# Side-chain changes in a nanobody designed against a PadR regulator domain

The starting design was a 125-residue nanobody directed at the PadR N-terminal domain-containing transcription regulator of Brevibacterium aurantiacum. All structures and binding outcomes here were computed, and none was measured.

Target sequence: MAPRRPNEDEEWLDARIESWVETYKKSMLTPAILALIAEHQPAGIATITDALTQRTGWQITERGLYRNVKRLQDSGFIANTDVNAPRTGAKRKELSLTKIGKEFLAGITDNFIELPDK

Starting nanobody: QVQLVESGGGLVQTGGSLRLSCAASGRTSRIIVMGWFRQAPGKEREFVSSIEWFVGITFYANSVKGRFTISRDNAKNTVYLQMNSLKAEDTAVYYCAAGHAGLGAGSNPDAYNYWGQGTQVTVSS

Modelled complex:
Amino acid sequence: MAPRRPNEDEEWLDARIESWVETYKKSMLTPAILALIAEHQPAGIATITDALTQRTGWQITERGLYRNVKRLQDSGFIANTDVNAPRTGAKRKELSLTKIGKEFLAGITDNFIELPDK
Amino acid sequence: QVQLVESGGGLVQTGGSLRLSCAASGRTSRIIVMGWFRQAPGKEREFVSSIEWFVGITFYANSVKGRFTISRDNAKNTVYLQMNSLKAEDTAVYYCAAGHAGLGAGSNPDAYNYWGQGTQVTVSS
């Protein structure tokens, strides 16, 4: 097994750090969606999509966000209300957290841990 | 990599208010947490406050709870520290910090990878 050169070690470590950051971001998608809904409710999916992109830097589409919202709705965490658009009459979805959704978000945030002192 | 620039320090009277800002530039996609530490003369650097970037969870040292508020503007990659009801004990150089350690990056300075140069806050009676 060939040893890595010094600049390859720096590149390898950098890649491992970036991979960890991406894993963290993916694990935080659910609480980020819930937190954004809590901040903006009642809110349309476009509003939440834009806010998520600004908060995370991820380029997520409204369709991609809808899939995640649907899963959270099926679990009982998000309420979704159809309302009529004022000018077109077309139905729109407005999102809010359920009571259980608020409790779920709080449970996630209450269980954050700090790294120990060295 | 990531550069942090603090602003908003200065002289203020006891009971007054001051707002610090810290703007991040460079490879900011790595930032999971930003926060504030402070160091008074002859003392060790101590944790003041931090905010987890994606959910917005905040952490505060007990000595500042209820008086200080951390907030963020993700579009500007900027964190703010609103300091109210200032006391003489708040006099220190305030350092902005940022890191990619995530959930554990509250009070532990080793979890912060990037540091600003500091801004002086002086509270006079």
């Amino acid at each position: 097994m060939a040893p890595r050169r010094p600049n390859e070690d720096e590149e390898w470590l950098d890649a491992r750090i970036e991979s960890w950051v991406e894993t963290y971001k993916k694990s935080m998608l659910t609480p980020a969606i819930l937190a954004l809904i809590a901040e903006h409710q009642p809110a349309g999916i476009a509003t939440i999509t834009d806010a998520l992109t600004q908060r995370t830097g991820w380029q997520i589409t409204e369709r991609g966000l809808y899939r995640n919202v649907k899963r959270l709705q099926d679990s009982g965490f998000i309420a979704n209300t159809d309302v009529n658009a004022p000018r077109t009459g077309a139905k729109r979805k407005e999102l809010s957290l359920t009571k259980i959704g608020k409790e779920f978000l709080a449970g996630i945030t209450d269980n954050f841990i700090e790294l120990p002192d060295k | 990599q990531v550069q942090l620039v603090e602003s908003g320090g200065g002289l203020v009277q006891t009971g007054g208010s001051l707002r610090l800002s810290c703007a991040a530039s460079g490879r900011t996609s790595r930032i999971i947490v930003m926060g504030w530490f402070r160091q008074a003369p002859g003392k060790e650097r101590e944790f003041v406050s931090s905010i987890e970037w994606f959910v917005g969870i905040t952490f505060y040292a007990n000595s500042v709870k209820g008086r200080f508020t951390i907030s963020r503007d993700n579009a500007k990659n900027t964190v703010y520290l609103q300091m109210n009801s200032l006391k003489a004990e708040d006099t220190a150089v305030y350092y902005c910090a940022a890191g990619h350690a995530g959930l554990g990056a509250g009070s532990n300075p080793d979890a912060y990878n990037y540091w600003g140069q500091g801004t002086q806050v002086t509270v006079s009676s």

Residues are numbered sequentially along each chain, without an antibody numbering scheme. In CDR1, R27 and R30 formed salt bridges with target D14 and E18, and I32 lay against target V21 and Y24. In CDR2, E52 hydrogen-bonded to target Y24, while F54, V55 and I57 covered target Y24, K25, M28, P31, T56, T109 and F112. Framework R72 and N74 met target R55, and CDR3 stretched from target I17 and W20 to P116.

Each mutant was made from, and compared with, the best design so far, called the template.

## R27→L

Introduced into the template, R27→L produced a loss in predicted binding. The arginine had paired with target D14 and E18, and the mutant could not be placed reliably. Leucine carries no charge, so losing these salt bridges probably loosened CDR1.

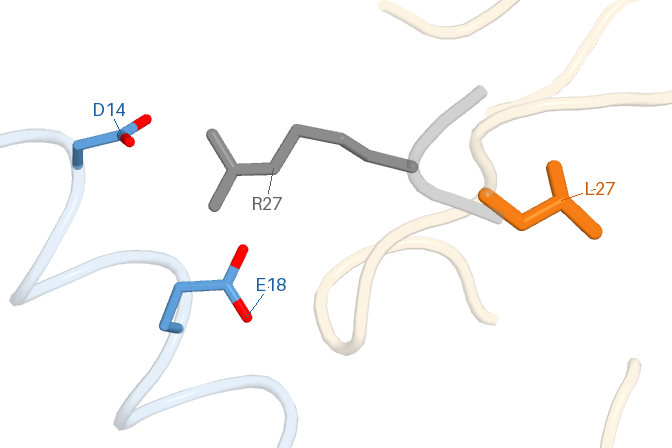
R27→L laid onto the template's pose near target D14 and E18, with the old side chain gray, the new one orange and target residues blue. The close-ups each come from a single predicted structure, whose polar contacts are dashed; the text follows the consensus of the predictions, so the two can differ.

## R30→S + L103→F

The R30→S + L103→F mutant was predicted to bind less tightly than the template. No dependable pose emerged. Serine gave up salt bridges with target D14 and E18, while phenylalanine added bulk where leucine had met target Y24 and F112. Either could have been responsible.

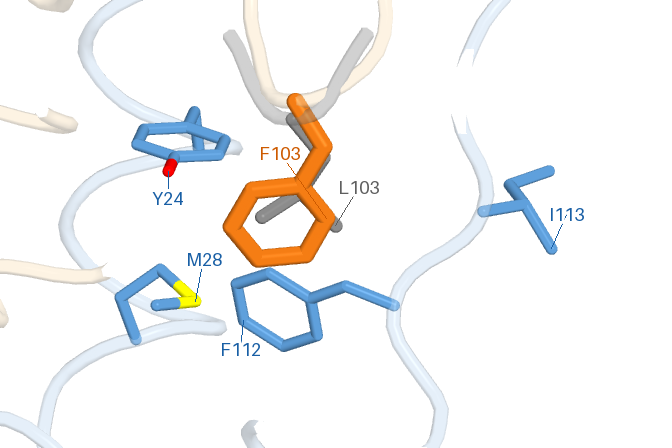
L103→F beside target Y24, M28, F112 and I113.

## A111→G

The binder bearing A111→G was expected to hold the target less well than the template. Its placement became uncertain. The alanine had only grazed target L115, so contacts did not explain the loss; glycine may have made CDR3 too flexible.

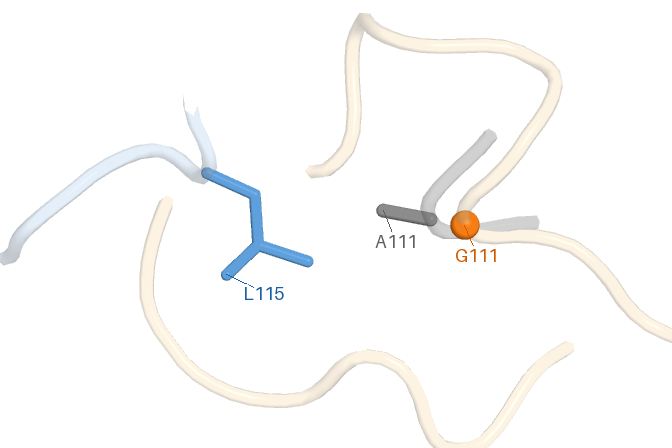
A111→G beside target L115.

## F54→P

F54→P seemed to hurt modelled binding. The phenylalanine had rested on target Y24, K25 and T56, and the mutant found no convincing position. Proline restricts the backbone and lacks an amide hydrogen, so it may have distorted CDR2.

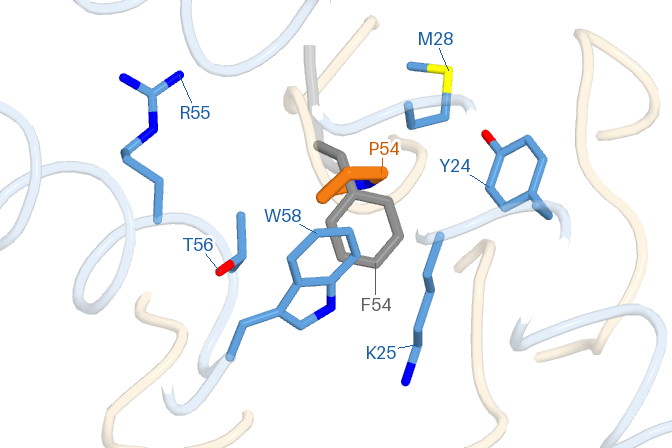
F54→P near target Y24, K25, M28 and T56.

## L103→A + G104→K + S107→G

With L103→A + G104→K + S107→G, predicted binding improved, and this mutant became the template. Despite its smaller size, A103 still packed against target Y24 and F112. Where glycine had made only glancing contact, K104 formed a salt bridge with target E114 and a main-chain hydrogen bond with L115. Position 107 stayed peripheral. Better anchoring of CDR3 was plausible, although no change was isolated.

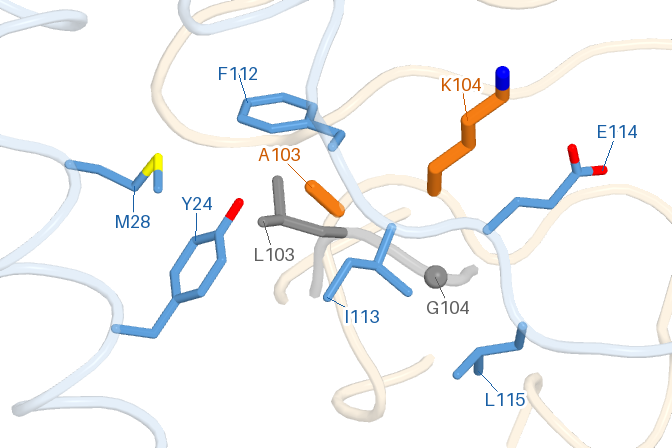
L103→A and G104→K near target Y24, F112, E114 and L115.

## R30→S + G56→R + D110→I

Introducing R30→S + G56→R + D110→I produced a large loss in predicted binding. The complex could not be modelled with confidence. The changes removed salt bridges from R30 to target D14 and from D110 to target K118, and put a positive charge near target R55. Any of these could have contributed.

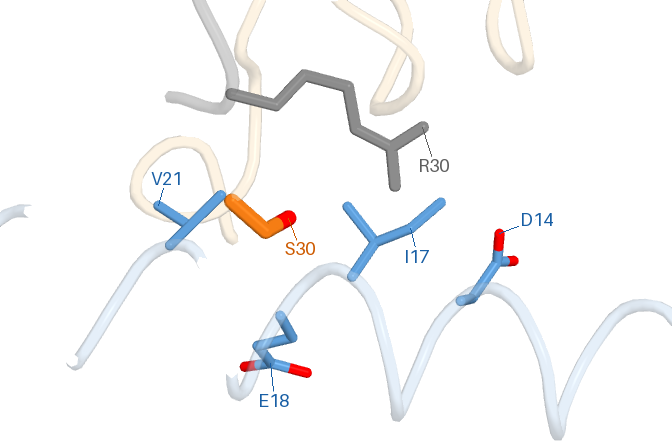
R30→S near target D14, I17, E18 and V21.

## R30→I + K104→M

The R30→I + K104→M mutant was predicted to bind about as tightly as the template and was not kept. I30 traded the salt bridge with target D14 for packing on I17, E18 and V21. M104 left target E114 for W20 and I113, retaining the main-chain bond to L115. Nonpolar contact apparently compensated for the lost charge pairs.

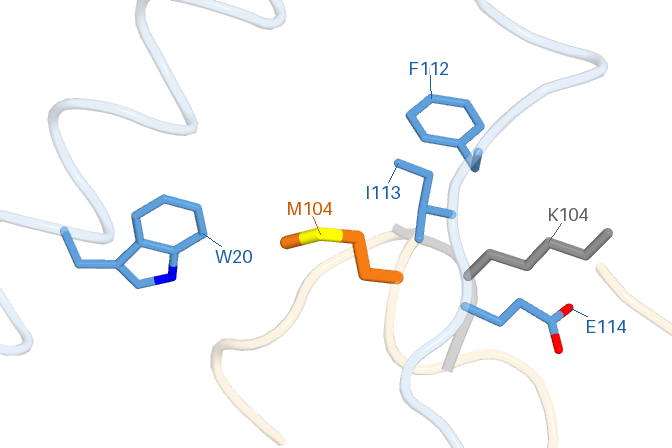
K104→M near target W20, F112, I113 and E114.

## H100→I + A103→L

The binder bearing H100→I + A103→L was expected to hold the target far less well than the template. It had no trustworthy pose. H100 had packed on target I17 and made a backbone hydrogen bond to W20. Leucine at 103 had been accommodated in the starting design, making the histidine's replacement the likelier cause, though this remained unproven.

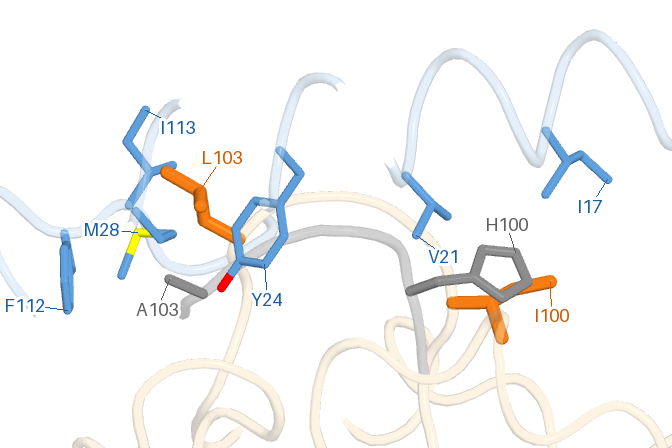
H100→I and A103→L near target I17, V21, Y24 and F112.

## R30→I + W53→Q + F54→V

R30→I + W53→Q + F54→V seemed to help modelled binding, and all three changes entered the template. V54 packed against target Y24 and M28 instead of Y24, K25 and T56, keeping the backbone hydrogen bond to R55. Q53, like the tryptophan, merely brushed target R55, and I30 lightly touched target E18 and V21. Smaller side chains may have seated CDR2 better, but the contacts identified no single cause.

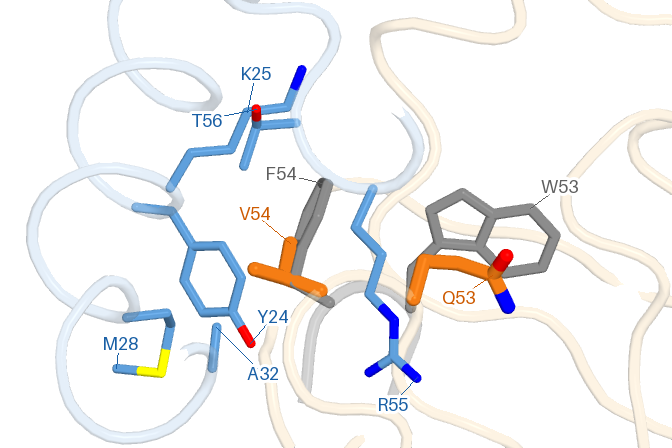
W53→Q and F54→V near target Y24, K25, M28 and R55.

## G102→I

With G102→I, predicted binding weakened. Isoleucine reached target Y24, where glycine had made no lasting contact, and framework N74 gained packing on target Q54 and R55. However, H100 lost its backbone hydrogen bond to target W20, suggesting that the branched side chain displaced CDR3.

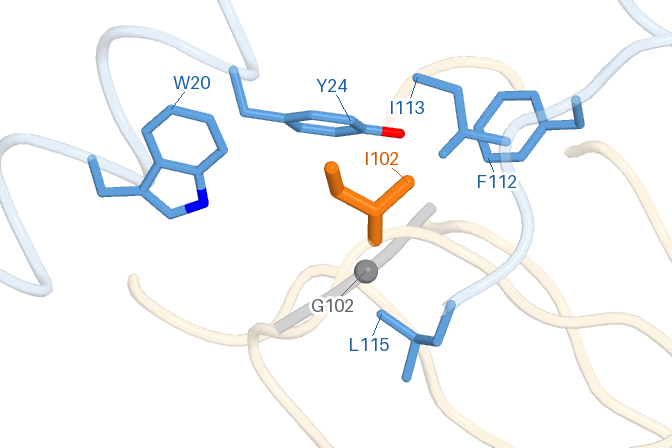
G102→I near target W20, Y24 and F112.

## V55→Y + G56→L + A103→H

Introduced together, V55→Y + G56→L + A103→H produced a large loss in predicted binding. No reliable arrangement was found. Binder V55 had fitted against target M28, P31 and F112, G56 had skimmed target R55, and A103 had also met target F112. All three replacements were larger, so crowding was a reasonable inference.

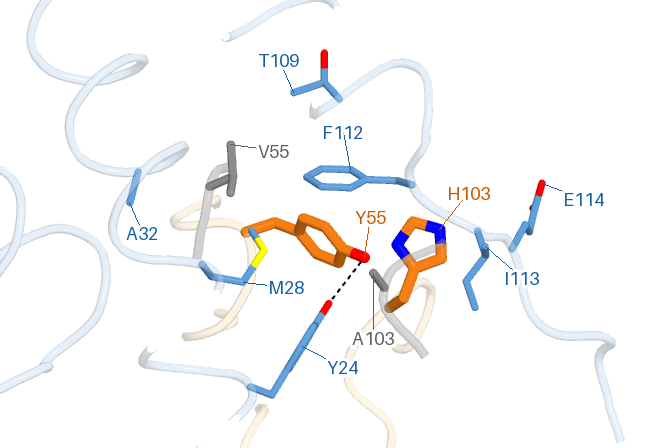
V55→Y and A103→H near target Y24, M28, A32 and F112.

## Q53→D

The Q53→D mutant was predicted to bind less tightly than the template. Aspartate replaced a faint contact with target R55 by a salt bridge to K25. Despite added contacts elsewhere, the backbone hydrogen bonds from V54 to target R55 and from H100 to target W20 disappeared. The new charge pair may have pulled the binder out of position.

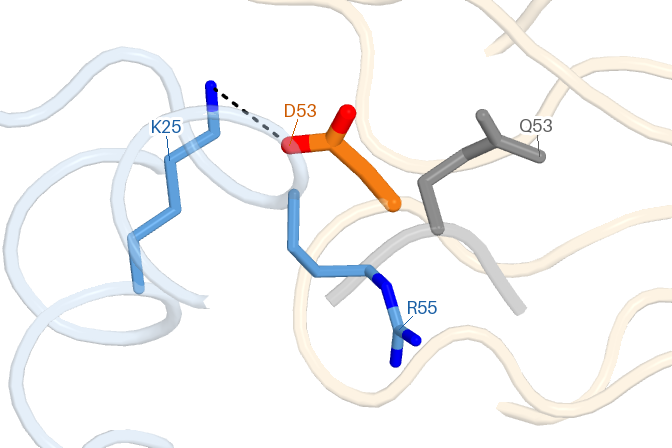
Q53→D near target K25 and R55.

## I57→L

The binder bearing I57→L was expected to hold the target about as well as the template, which stayed unchanged. Leucine kept the contact with target T109 and added F112, suggesting that either aliphatic shape suited this spot.

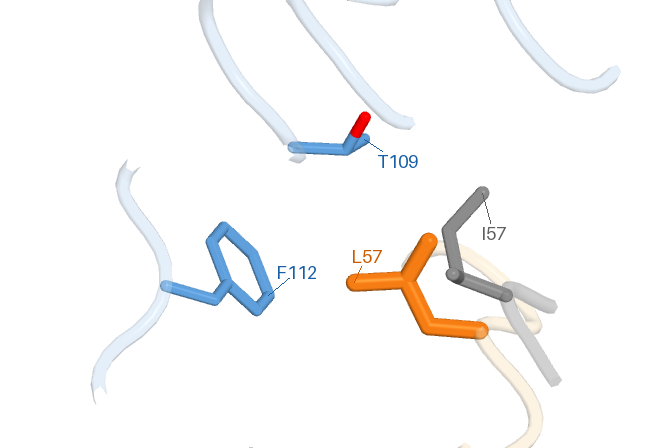
I57→L beside target T109 and F112.

## I32→L

I32→L seemed to help modelled binding and was carried forward. Leucine retained target V21 and Y24 and also reached K25. Elsewhere, I30 gained packing on target I17 and F59 on target F112, while S29 lost a backbone hydrogen bond to target K25. Branching farther from the backbone probably fitted this helical surface better.

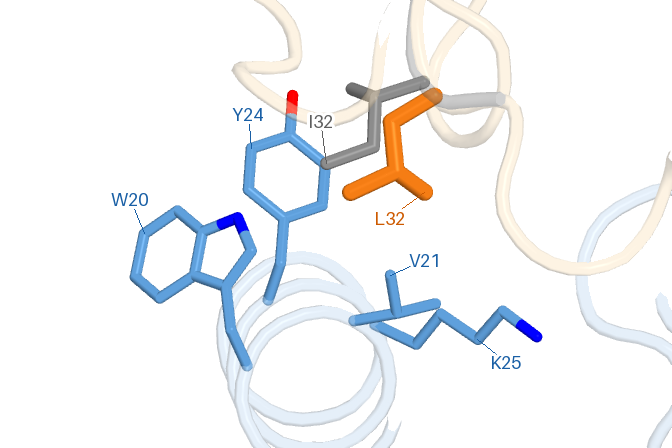
I32→L near target W20, V21, Y24 and K25.

## A103→T + K104→M

With A103→T + K104→M, predicted binding held steady, and the template was retained. Threonine reproduced alanine's backbone hydrogen bond to target Y24 and its packing on F112. K104 by now had no persistent partner, whereas methionine reached target W20. The loss of I30's contact with target I17 may have offset this.

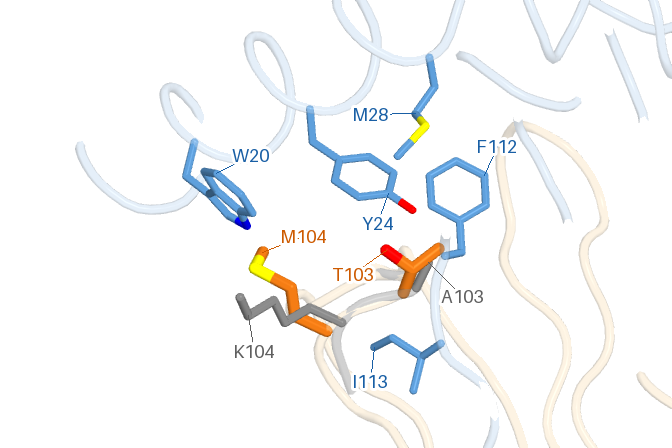
A103→T and K104→M near target W20, Y24, F112 and I113.

## K104→M + G106→N

Introduced into the template, K104→M + G106→N produced a gain in predicted binding, and both were adopted. Neither old residue had touched the target consistently. M104 packed on target W20 and I113 and made a main-chain bond with L115, while N106 lay against target E114. N108 and D110 gained hydrogen bonds to the target backbone at L115, P116 and K118, although F59 lost its packing on target F112 and I113. Earlier M104 mutants had been neutral, hinting that N106 mattered, but it was never tested alone.

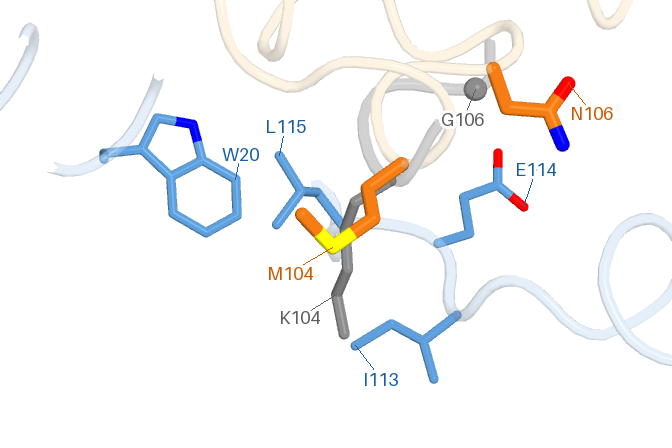
K104→M and G106→N near target W20, I113, E114 and L115.

## G56→D + H100→F + M104→H

The G56→D + H100→F + M104→H mutant was predicted to bind far less tightly than the template. Its binding mode was unresolved. The changes replaced a glycine near target R55, the histidine against target I17 and W20, and the methionine against target W20 and I113. Disruption around target W20 was plausible, but the effects could not be separated.

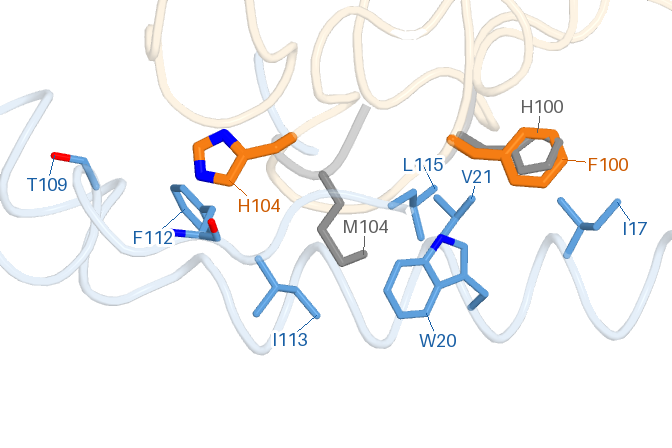
H100→F and M104→H laid onto the template's pose near target I17, W20, I113 and L115.

## Final design and the target's preferences

The best design was the template obtained with K104→M + G106→N. Relative to the start, it carried R30→I + I32→L + W53→Q + F54→V + L103→A + G104→M + G106→N + S107→G. Its predicted binding was far better, and its interface was modelled with confidence.

Final nanobody: QVQLVESGGGLVQTGGSLRLSCAASGRTSIILVMGWFRQAPGKEREFVSSIEQVVGITFYANSVKGRFTISRDNAKNTVYLQMNSLKAEDTAVYYCAAGHAGAMANGNPDAYNYWGQGTQVTVSS

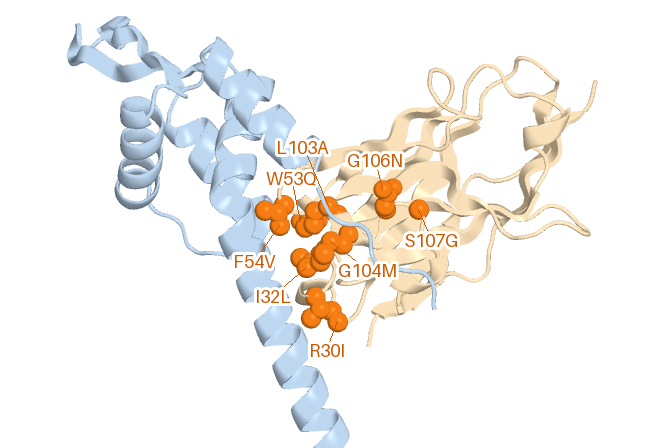
The final complex, with the target pale blue, the binder pale orange and side chains that differ from the start as orange spheres.

Overall, the predictions favored arginine at binder position 27 against target D14 and E18, whereas position 30 could be nonpolar. The target surface formed by V21, Y24, M28, P31 and F112 suited modest aliphatic side chains: L32, V54, V55, isoleucine or leucine at 57, and alanine or threonine at 103. Binder E52 supplied a hydrogen bond to target Y24. In CDR3, the favored arrangement placed H100 and M104 against target W20, with N106, N108 and D110 providing polar side chains along the target loop from E114 to K118.

The predictions disfavored leucine at binder position 27, aspartate at 53, proline at 54, isoleucine at 102 and glycine at 111. Replacing G56 or H100, or placing serine at 30 or an aromatic ring at 55 or 103, also accompanied losses, though only in combination with other changes. Added contacts were not favored when they cost the backbone hydrogen bonds to target W20 or R55.